Engineer: A histidine on a strand of our target, a DUF2794 domain-containing protein from Alphaproteobacteria, meets two loops of the starting nanobody.

The target is: MLAQGESENVSQRAPQRGGATVFSRAELSKIFSIYGQFVAAGEWRDYAIDHLRDAAVFSVFRRASEMPLYRIEKRPKLAARQGAWVVVSMSGAILKRGHDLAQVLRVFDRKRLRLAD

The nanobody starts as: EVQLVESGGGLVQAGGSLRLSCAASGFTLSNSIAGWYRQAPGKQRVVVASIYGDFLANYSNSVKGRFTISRDNAKNTVYLQMNSLKPEDTAVYYCAKSTRLRPRPTPGDVEYWGQGTQVTVSS

Backbone model:
């Protein structure tokens, strides 16, 4: 039961992504919509976008400091499992993950829920 | 393998305009972070503008409203349109491919540099 031939198909699919994970225009548009609301509210002031081998990461900051408040991560290898999207807190805790970016970004709806009150 | 080739520099009078081009090869601009940096004589190389895809652009305060970064995916080329040029804009301008985008990028974010093109603005 040593099927070494099956592993070659998995390896070939990984390199077809050009070695880096990127956000699409539609994905960044959704992220910046939320970012803009929090900037307007004075809660977020800076961002960074990183292209990594296994992830694209949008980091948000309260100040141009060293520690991000949140990271919004795209991880394509997880797309068939828990979903490609993850929001991570400053402490490293996963706040929400899922298959659909818009749904995962609802983790930031606490401000909207308070406003609707 | 990765190459960035700038063109369009030259001598121009203050108030004039220039358009710089950066032809990229060895990678696809639509999947990358690109920018323009400049280095005046005796000064450090500093960011002028950066672009993610063809839709997210950032500018240094000194060039906002005067310069526009753009790209053409079909030509795999990044542009810098420079209007209302001032003598203080005199520098060697470098095209760059970066690993990280932030609103105020530094040279430490740059993975590959072009050879540079001279822009001289006379008073």
């Amino acid at each position: 039961m040593l099927a070494q031939g099956e592993s070659e198909n998995v390896s070939q699919r990984a390199p077809q992504r050009g070695g880096a994970t990127v956000f699409s225009r539609a994905e960044l548009s959704k992220i910046f919509s939320i970012y803009g609301q929090f900037v307007a509210a004075g809660e977020w002031r800076d961002y960074a976008i990183d292209h990594l081998r296994d992830a694209a990461v949008f980091s948000v900051f309260r100040r141009a400091s060293e520690m991000p408040l949140y990271r919004i991560e795209k991880r394509p290898k997880l797309a068939a499992r828990q979903g490609a999207w993850v929001v991570v807190s400053m402490s490293g805790a996963i706040l929400k993950r899922g298959h659909d970016l818009a749904q995962v970004l609802r983790v930031f709806d606490r401000k909207r829920l308070r406003l609707a009150d | 393998e990765v190459q960035l080739v700038e063109s369009g520099g030259g001598l121009v009078q203050a108030g004039g305009s220039l358009r710089l081009s950066c032809a990229a090869s060895g990678f696809t601009l639509s999947n990358s972070i690109a920018g323009w940096y400049r280095q005046a004589p005796g000064k450090q190389r500093v960011v002028v503008a950066s672009i993610y895809g063809d839709f997210l652009a950032n500018y240094s305060n000194s060039v906002k409203g005067r310069f526009t970064i753009s790209r053409d995916n079909a030509k795999n080329t990044v542009y810098l349109q420079m209007n209302s040029l001032k003598p203080e804009d005199t520098a060697v301008y470098y095209c760059a491919k970066s690993t990280r985008l932030r609103p105020r990028p530094t040279p430490g974010d740059v993975e590959y540099w072009g050879q540079g093109t001279q822009v001289t603005v006379s008073s």

Analyst: Every structure here is a model, and every effect on binding comes from a computed interface score, not an experiment. Numbering runs sequentially along each chain rather than by an antibody scheme. That histidine, target His51, touches the binder's Ile33 in CDR1 and Tyr52 in CDR2, while CDR3 lies along target Asp46 to Asp50.

Engineer: What does F55G/R100S do to the binder?

Analyst: Predicted binding is greatly reduced. In CDR2, Phe55 rests against target Arg25 and Leu28; in CDR3, Arg100 contacts target Ala48 and forms a salt bridge with Asp50. With both side chains cut back, the binder cannot be placed reliably, and the two losses cannot be separated.

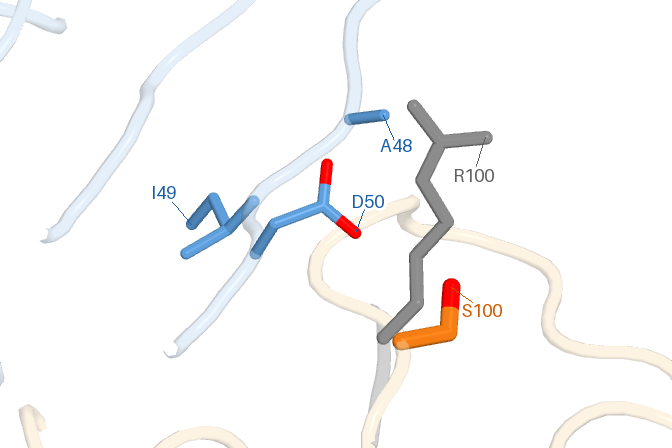
R100S on the earlier pose near target Ala48, Ile49 and Asp50, with the old side chain gray, the new one orange and target residues blue. The close-ups each come from a single predicted structure, whose polar contacts are dashed; the description keeps to bonds found in a majority of the models.

Engineer: What about P103L/R104Q in CDR3?

Analyst: It ranks lower than the start. Pro103 sits against target Asp46 and Tyr47, whereas leucine keeps only Tyr47 and the binder moves. Neither arginine nor glutamine at 104 holds a steady contact, though that swap may still contribute.

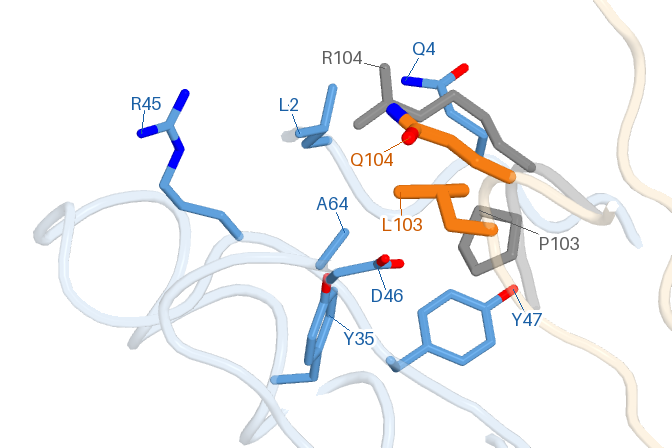
P103L/R104Q near target Arg45, Asp46 and Tyr47, with the old binder overlaid on the new pose.

Engineer: And P103I alone?

Analyst: Predicted affinity decreases. Isoleucine keeps both target Asp46 and Tyr47, but the pose changes. Proline's ring restricts the backbone, so it may supply a loop shape that isoleucine cannot.

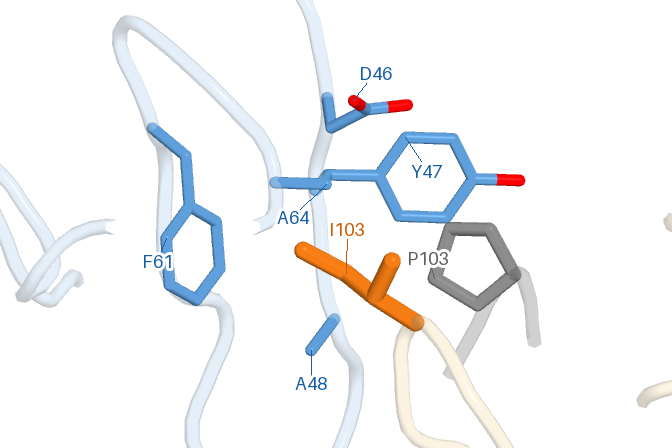
P103I near target Asp46 and Tyr47, with the old binder overlaid on the new pose.

Engineer: How does L101D/R102K fare in the same loop?

Analyst: It is inferior by the score. Aspartate keeps Leu101's backbone hydrogen bond with target Ile49 but loses the packing against it, plausibly because a short, charged group suits that hydrophobic side chain poorly. Lys102 settles against target Ala48, where Arg102 only grazes Tyr47, without rescuing the pair.

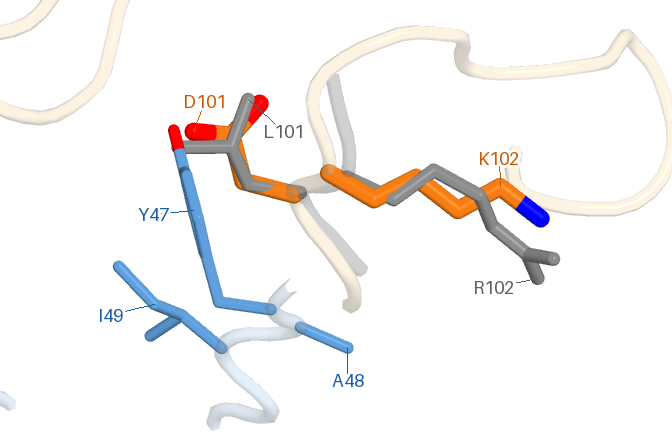
L101D/R102K beside target Tyr47, Ala48 and Ile49.

Engineer: What happens with Y52S in CDR2?

Analyst: Predicted affinity decreases sharply. Tyr52 lies against target Leu28, Ile49 and His51, and hydrogen-bonds to His51 and the Phe23 backbone. Serine yields no dependable pose; it has a hydroxyl but presumably lacks the necessary reach and packing surface.

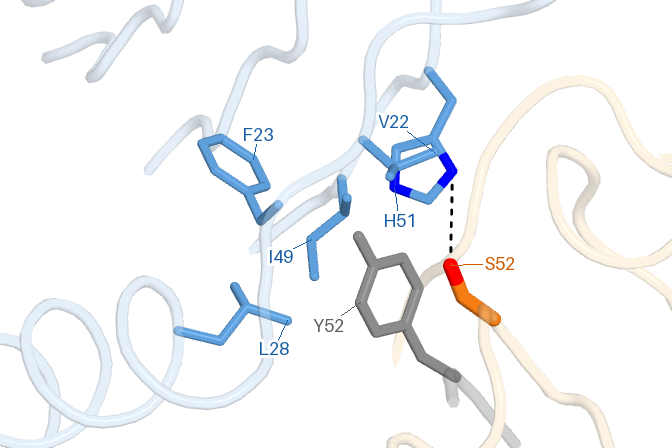
Y52S among target Phe23, Leu28, Ile49 and His51.

Engineer: And a hydrophobic residue there, Y52V?

Analyst: That swap is computed to be unfavorable. Valine only brushes target Leu28 and His51, the hydrogen bonds disappear, and the binder shifts. A small nonpolar group seems unable to fill tyrosine's space.

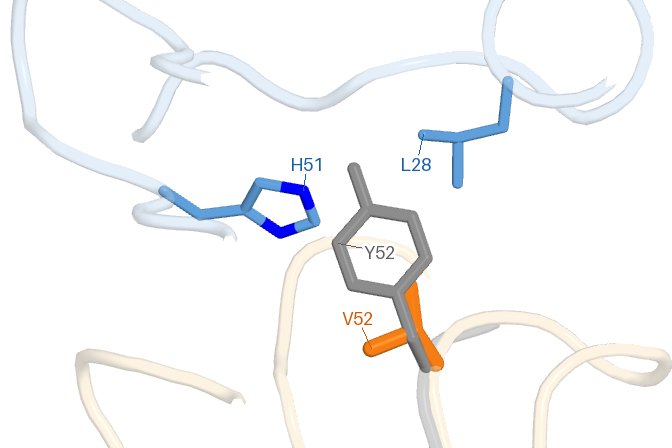
Y52V near target Leu28 and His51, with the old binder overlaid on the new pose.

Engineer: What does R104W do in CDR3?

Analyst: It ranks far lower. Arg104 has no stable target partner, and tryptophan merely skims target Asp46, so the contacts do not explain a drop this large.

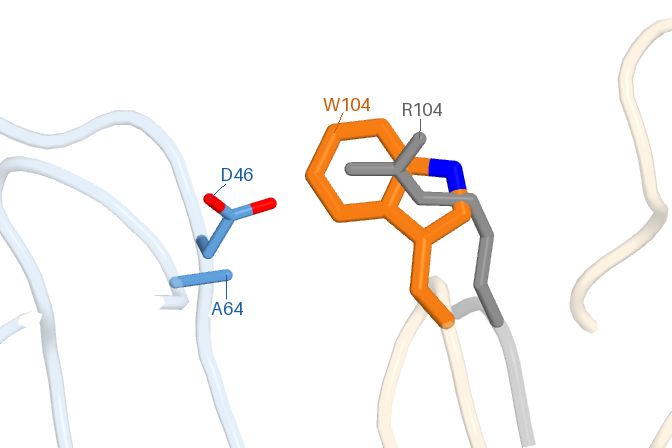
R104W near target Asp46 and Ala64.

Engineer: How about I33N/D54Q, across CDR1 and CDR2?

Analyst: Predicted binding is reduced. Asn33 trades isoleucine's packing on target His51 for a hydrogen bond to the Ile49 backbone, while neutral Gln54 loses aspartate's salt bridge to target Arg25. The pose moves, and either swap could be responsible.

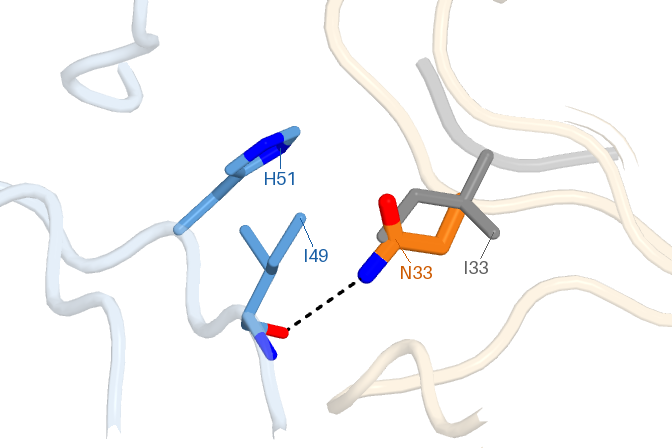
I33N beside target Ile49 and His51.

Engineer: And Y52L/P103W?

Analyst: This step ranks lower, so the start remains the current lead. Leu52 still meets target Ile49 and His51 but gives up Leu28 and tyrosine's hydrogen bonds. In the altered pose, Trp103 keeps target Asp46 and Tyr47 and adds a backbone hydrogen bond with Tyr47, apparently too little to compensate.

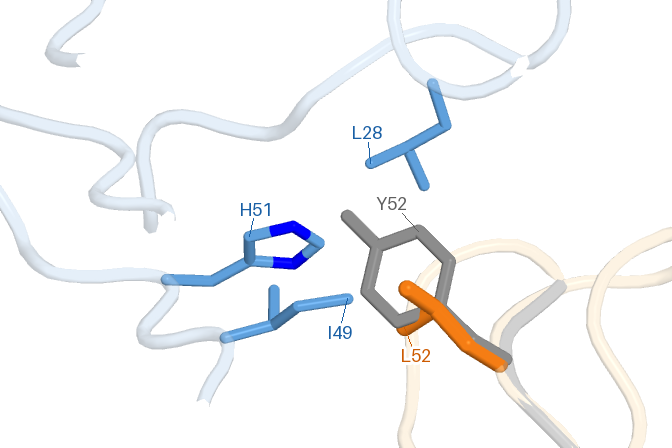
Y52L near target Leu28, Ile49 and His51, with the old binder overlaid on the new pose.

Engineer: What does T99Y do in CDR3?

Analyst: Predicted binding is improved, and this becomes the current lead. Thr99 only grazes target Ile49, Asp50 and His51. With tyrosine, the binder repositions and forms a backbone-to-backbone hydrogen bond with His51, although its Arg100 leaves target Ala48. Since that bond uses main-chain atoms, the ring probably helps indirectly, by seating the loop against the strand.

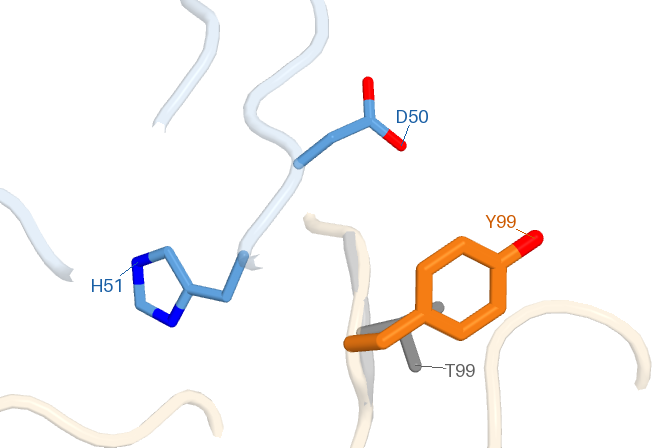
T99Y near target Asp50 and His51, with the old binder overlaid on the new pose.

Engineer: And Y99S from there?

Analyst: It is far inferior by the score. The backbone bond with target His51 goes, the pose changes, and serine makes only the faint contacts seen with threonine. That suggests a small hydroxyl side chain does not hold this segment in place.

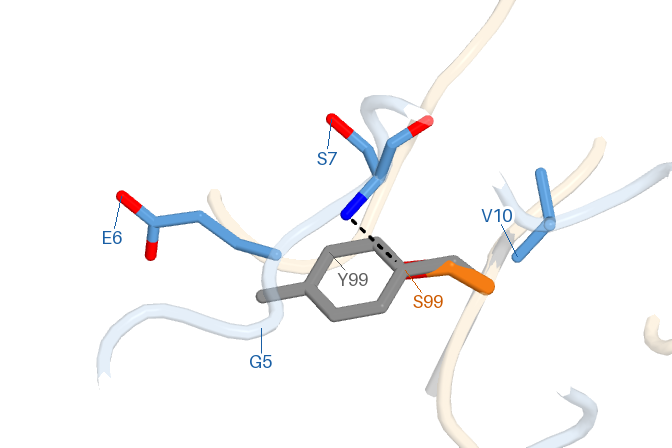
Y99S with target Gly5, Glu6, Ser7 and Val10, the old binder overlaid on the new pose.

Engineer: How does F55W fare in CDR2?

Analyst: Predicted affinity increases, and Trp55 joins Tyr99 in the current lead. Tryptophan covers the same target helix residues as phenylalanine, Arg25 and Leu28; its broader ring may better match arginine's flat charged group and leucine's hydrocarbon. Elsewhere, binder Arg102 gains packing against target Ala48.

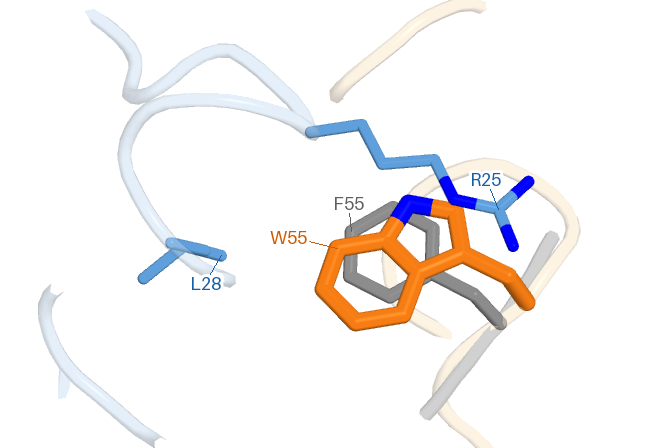
F55W beside target Arg25 and Leu28.

Engineer: What about N31S in CDR1?

Analyst: It ranks lower than the current lead. Both asparagine and serine rest against target Val22, so the contacts leave the difference unexplained.

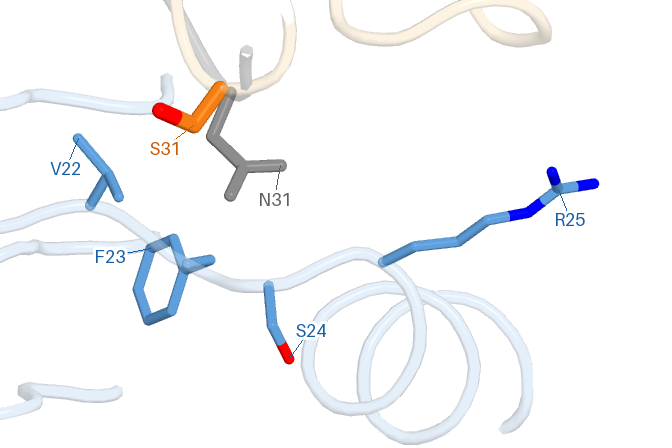
N31S near target Val22, Phe23, Ser24 and Arg25.

Engineer: And R100T in CDR3?

Analyst: The swap is computed to be strongly unfavorable. Threonine still touches target Asp50, but a hydrogen bond replaces the salt bridge, and binder Arg102 loses target Ala48. A short neutral donor seems a poor substitute for a long, positive side chain opposite this carboxylate.

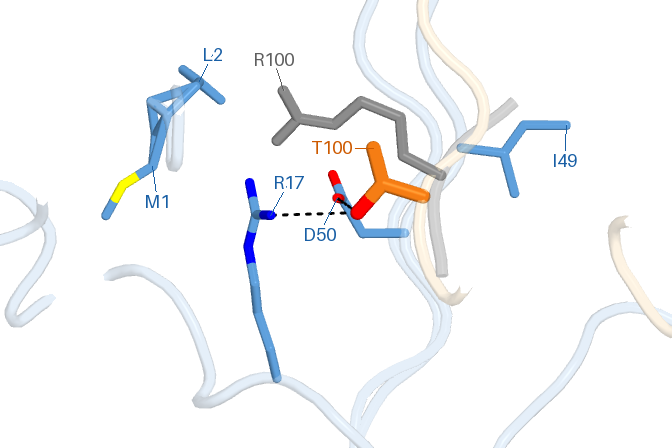
R100T near target Arg17, Ile49 and Asp50.

Engineer: What comes of L29F/L101F, in CDR1 and CDR3?

Analyst: It ranks higher, and both swaps enter the current lead. Phe101 keeps leucine's packing and backbone bond with target Ile49 and also reaches Tyr47, a natural partner for an aromatic ring. Binder Tyr99 now leans on target Asp50, while Arg100 moves its packing from Asp50 to Ala48 and retains the salt bridge. Position 29 has no steady contact before or after, making Phe101 the likelier contributor, but no variant isolates it.

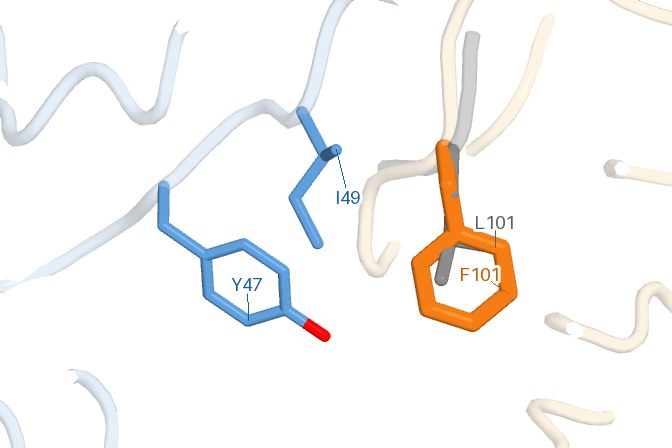
L101F beside target Tyr47 and Ile49.

Engineer: How does I33V/R100Y compare?

Analyst: Predicted binding is much reduced. The shorter Val33 scarcely reaches target His51, and Tyr100 rests on target Asp50 without arginine's salt bridge or Ala48 contact. As the binder shifts, its Asn31 gains a backbone hydrogen bond to His51, but its Tyr99 loses both His51 and Asp50. The lost charge is a plausible cause, as with R100T, though valine may share the blame.

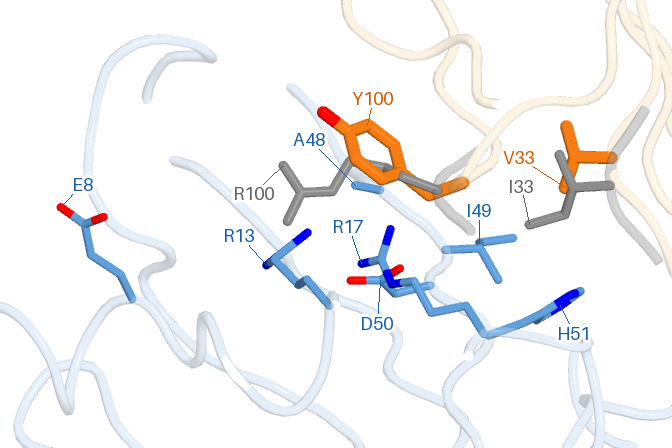
I33V/R100Y near target Ala48, Ile49, Asp50 and His51.

Engineer: And Y52A/Y99M?

Analyst: Predicted affinity decreases steeply. Ala52 holds none of tyrosine's contacts. Met99 keeps the backbone bond with target His51 but loses the packing on Asp50, which binder Arg100 picks up in a shifted pose. The earlier single swaps point toward position 52, without clearing methionine.

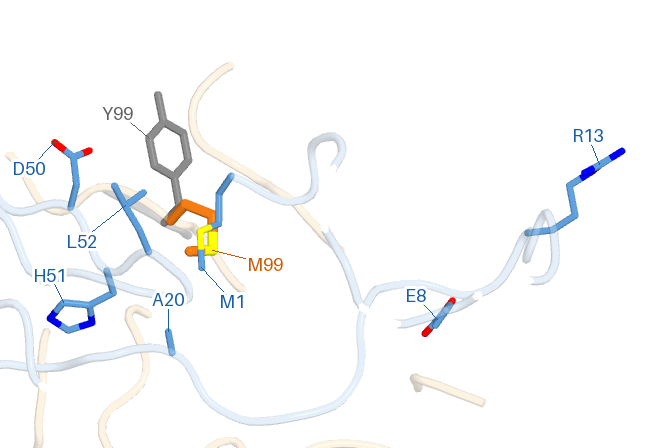
Y99M near target Asp50, His51 and Leu52.

Engineer: What about W55F/F101Y?

Analyst: Predicted binding is essentially unchanged, and the current lead stays. Phe55 retains target Arg25 and Leu28, while Tyr101 retains target Tyr47 and Ile49, backbone bond included. Both swaps may be tolerated, or their effects may cancel, since tryptophan outranks phenylalanine at 55 in the earlier step.

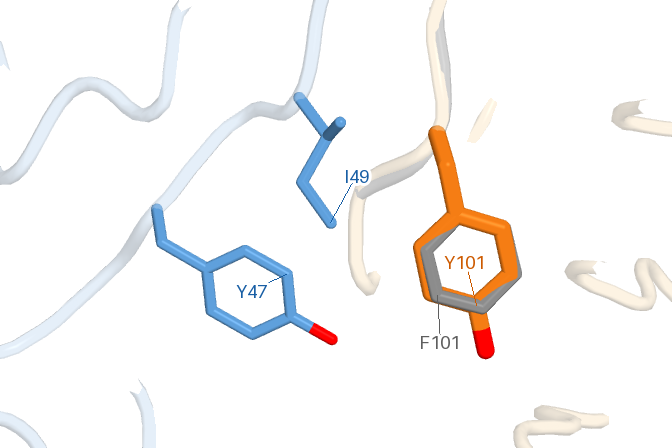
F101Y beside target Tyr47 and Ile49.

Engineer: Which design is best overall?

Analyst: The one carrying L29F/F55W/T99Y/L101F, which ranks far above the start and has a confidently predicted interface.

Its sequence is: EVQLVESGGGLVQAGGSLRLSCAASGFTFSNSIAGWYRQAPGKQRVVVASIYGDWLANYSNSVKGRFTISRDNAKNTVYLQMNSLKPEDTAVYYCAKSYRFRPRPTPGDVEYWGQGTQVTVSS

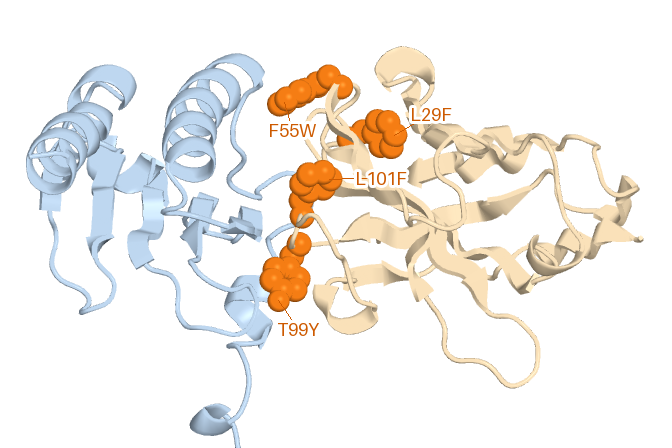
The whole final complex, with the target pale blue, the binder pale orange and side chains that differ from the start as orange spheres.

Engineer: So what does this target want from a binder?

Analyst: The predictions favor a CDR3 that pairs its backbone with the target strand at Ile49 and His51. Along that loop, they prefer tyrosine at 99, a positive arginine at 100 facing target Asp50, probably an aromatic at 101 over target Tyr47 and Ile49, and proline at 103. In CDR2, they favor Tyr52, which combines packing with hydrogen bonds, and a broad aromatic at 55 against target Arg25 and Leu28. Binder Asn31, Ile33, Leu56 and Arg102 complete the interface at target Val22, His51, Phe32 and Ala48, respectively.

The predictions disfavor small or aliphatic residues at binder position 52, serine at 31 or 99, loss of the charge at 100, and tryptophan at 104. Aspartate at 101 also looks unsuitable, though that evidence comes only from a paired swap.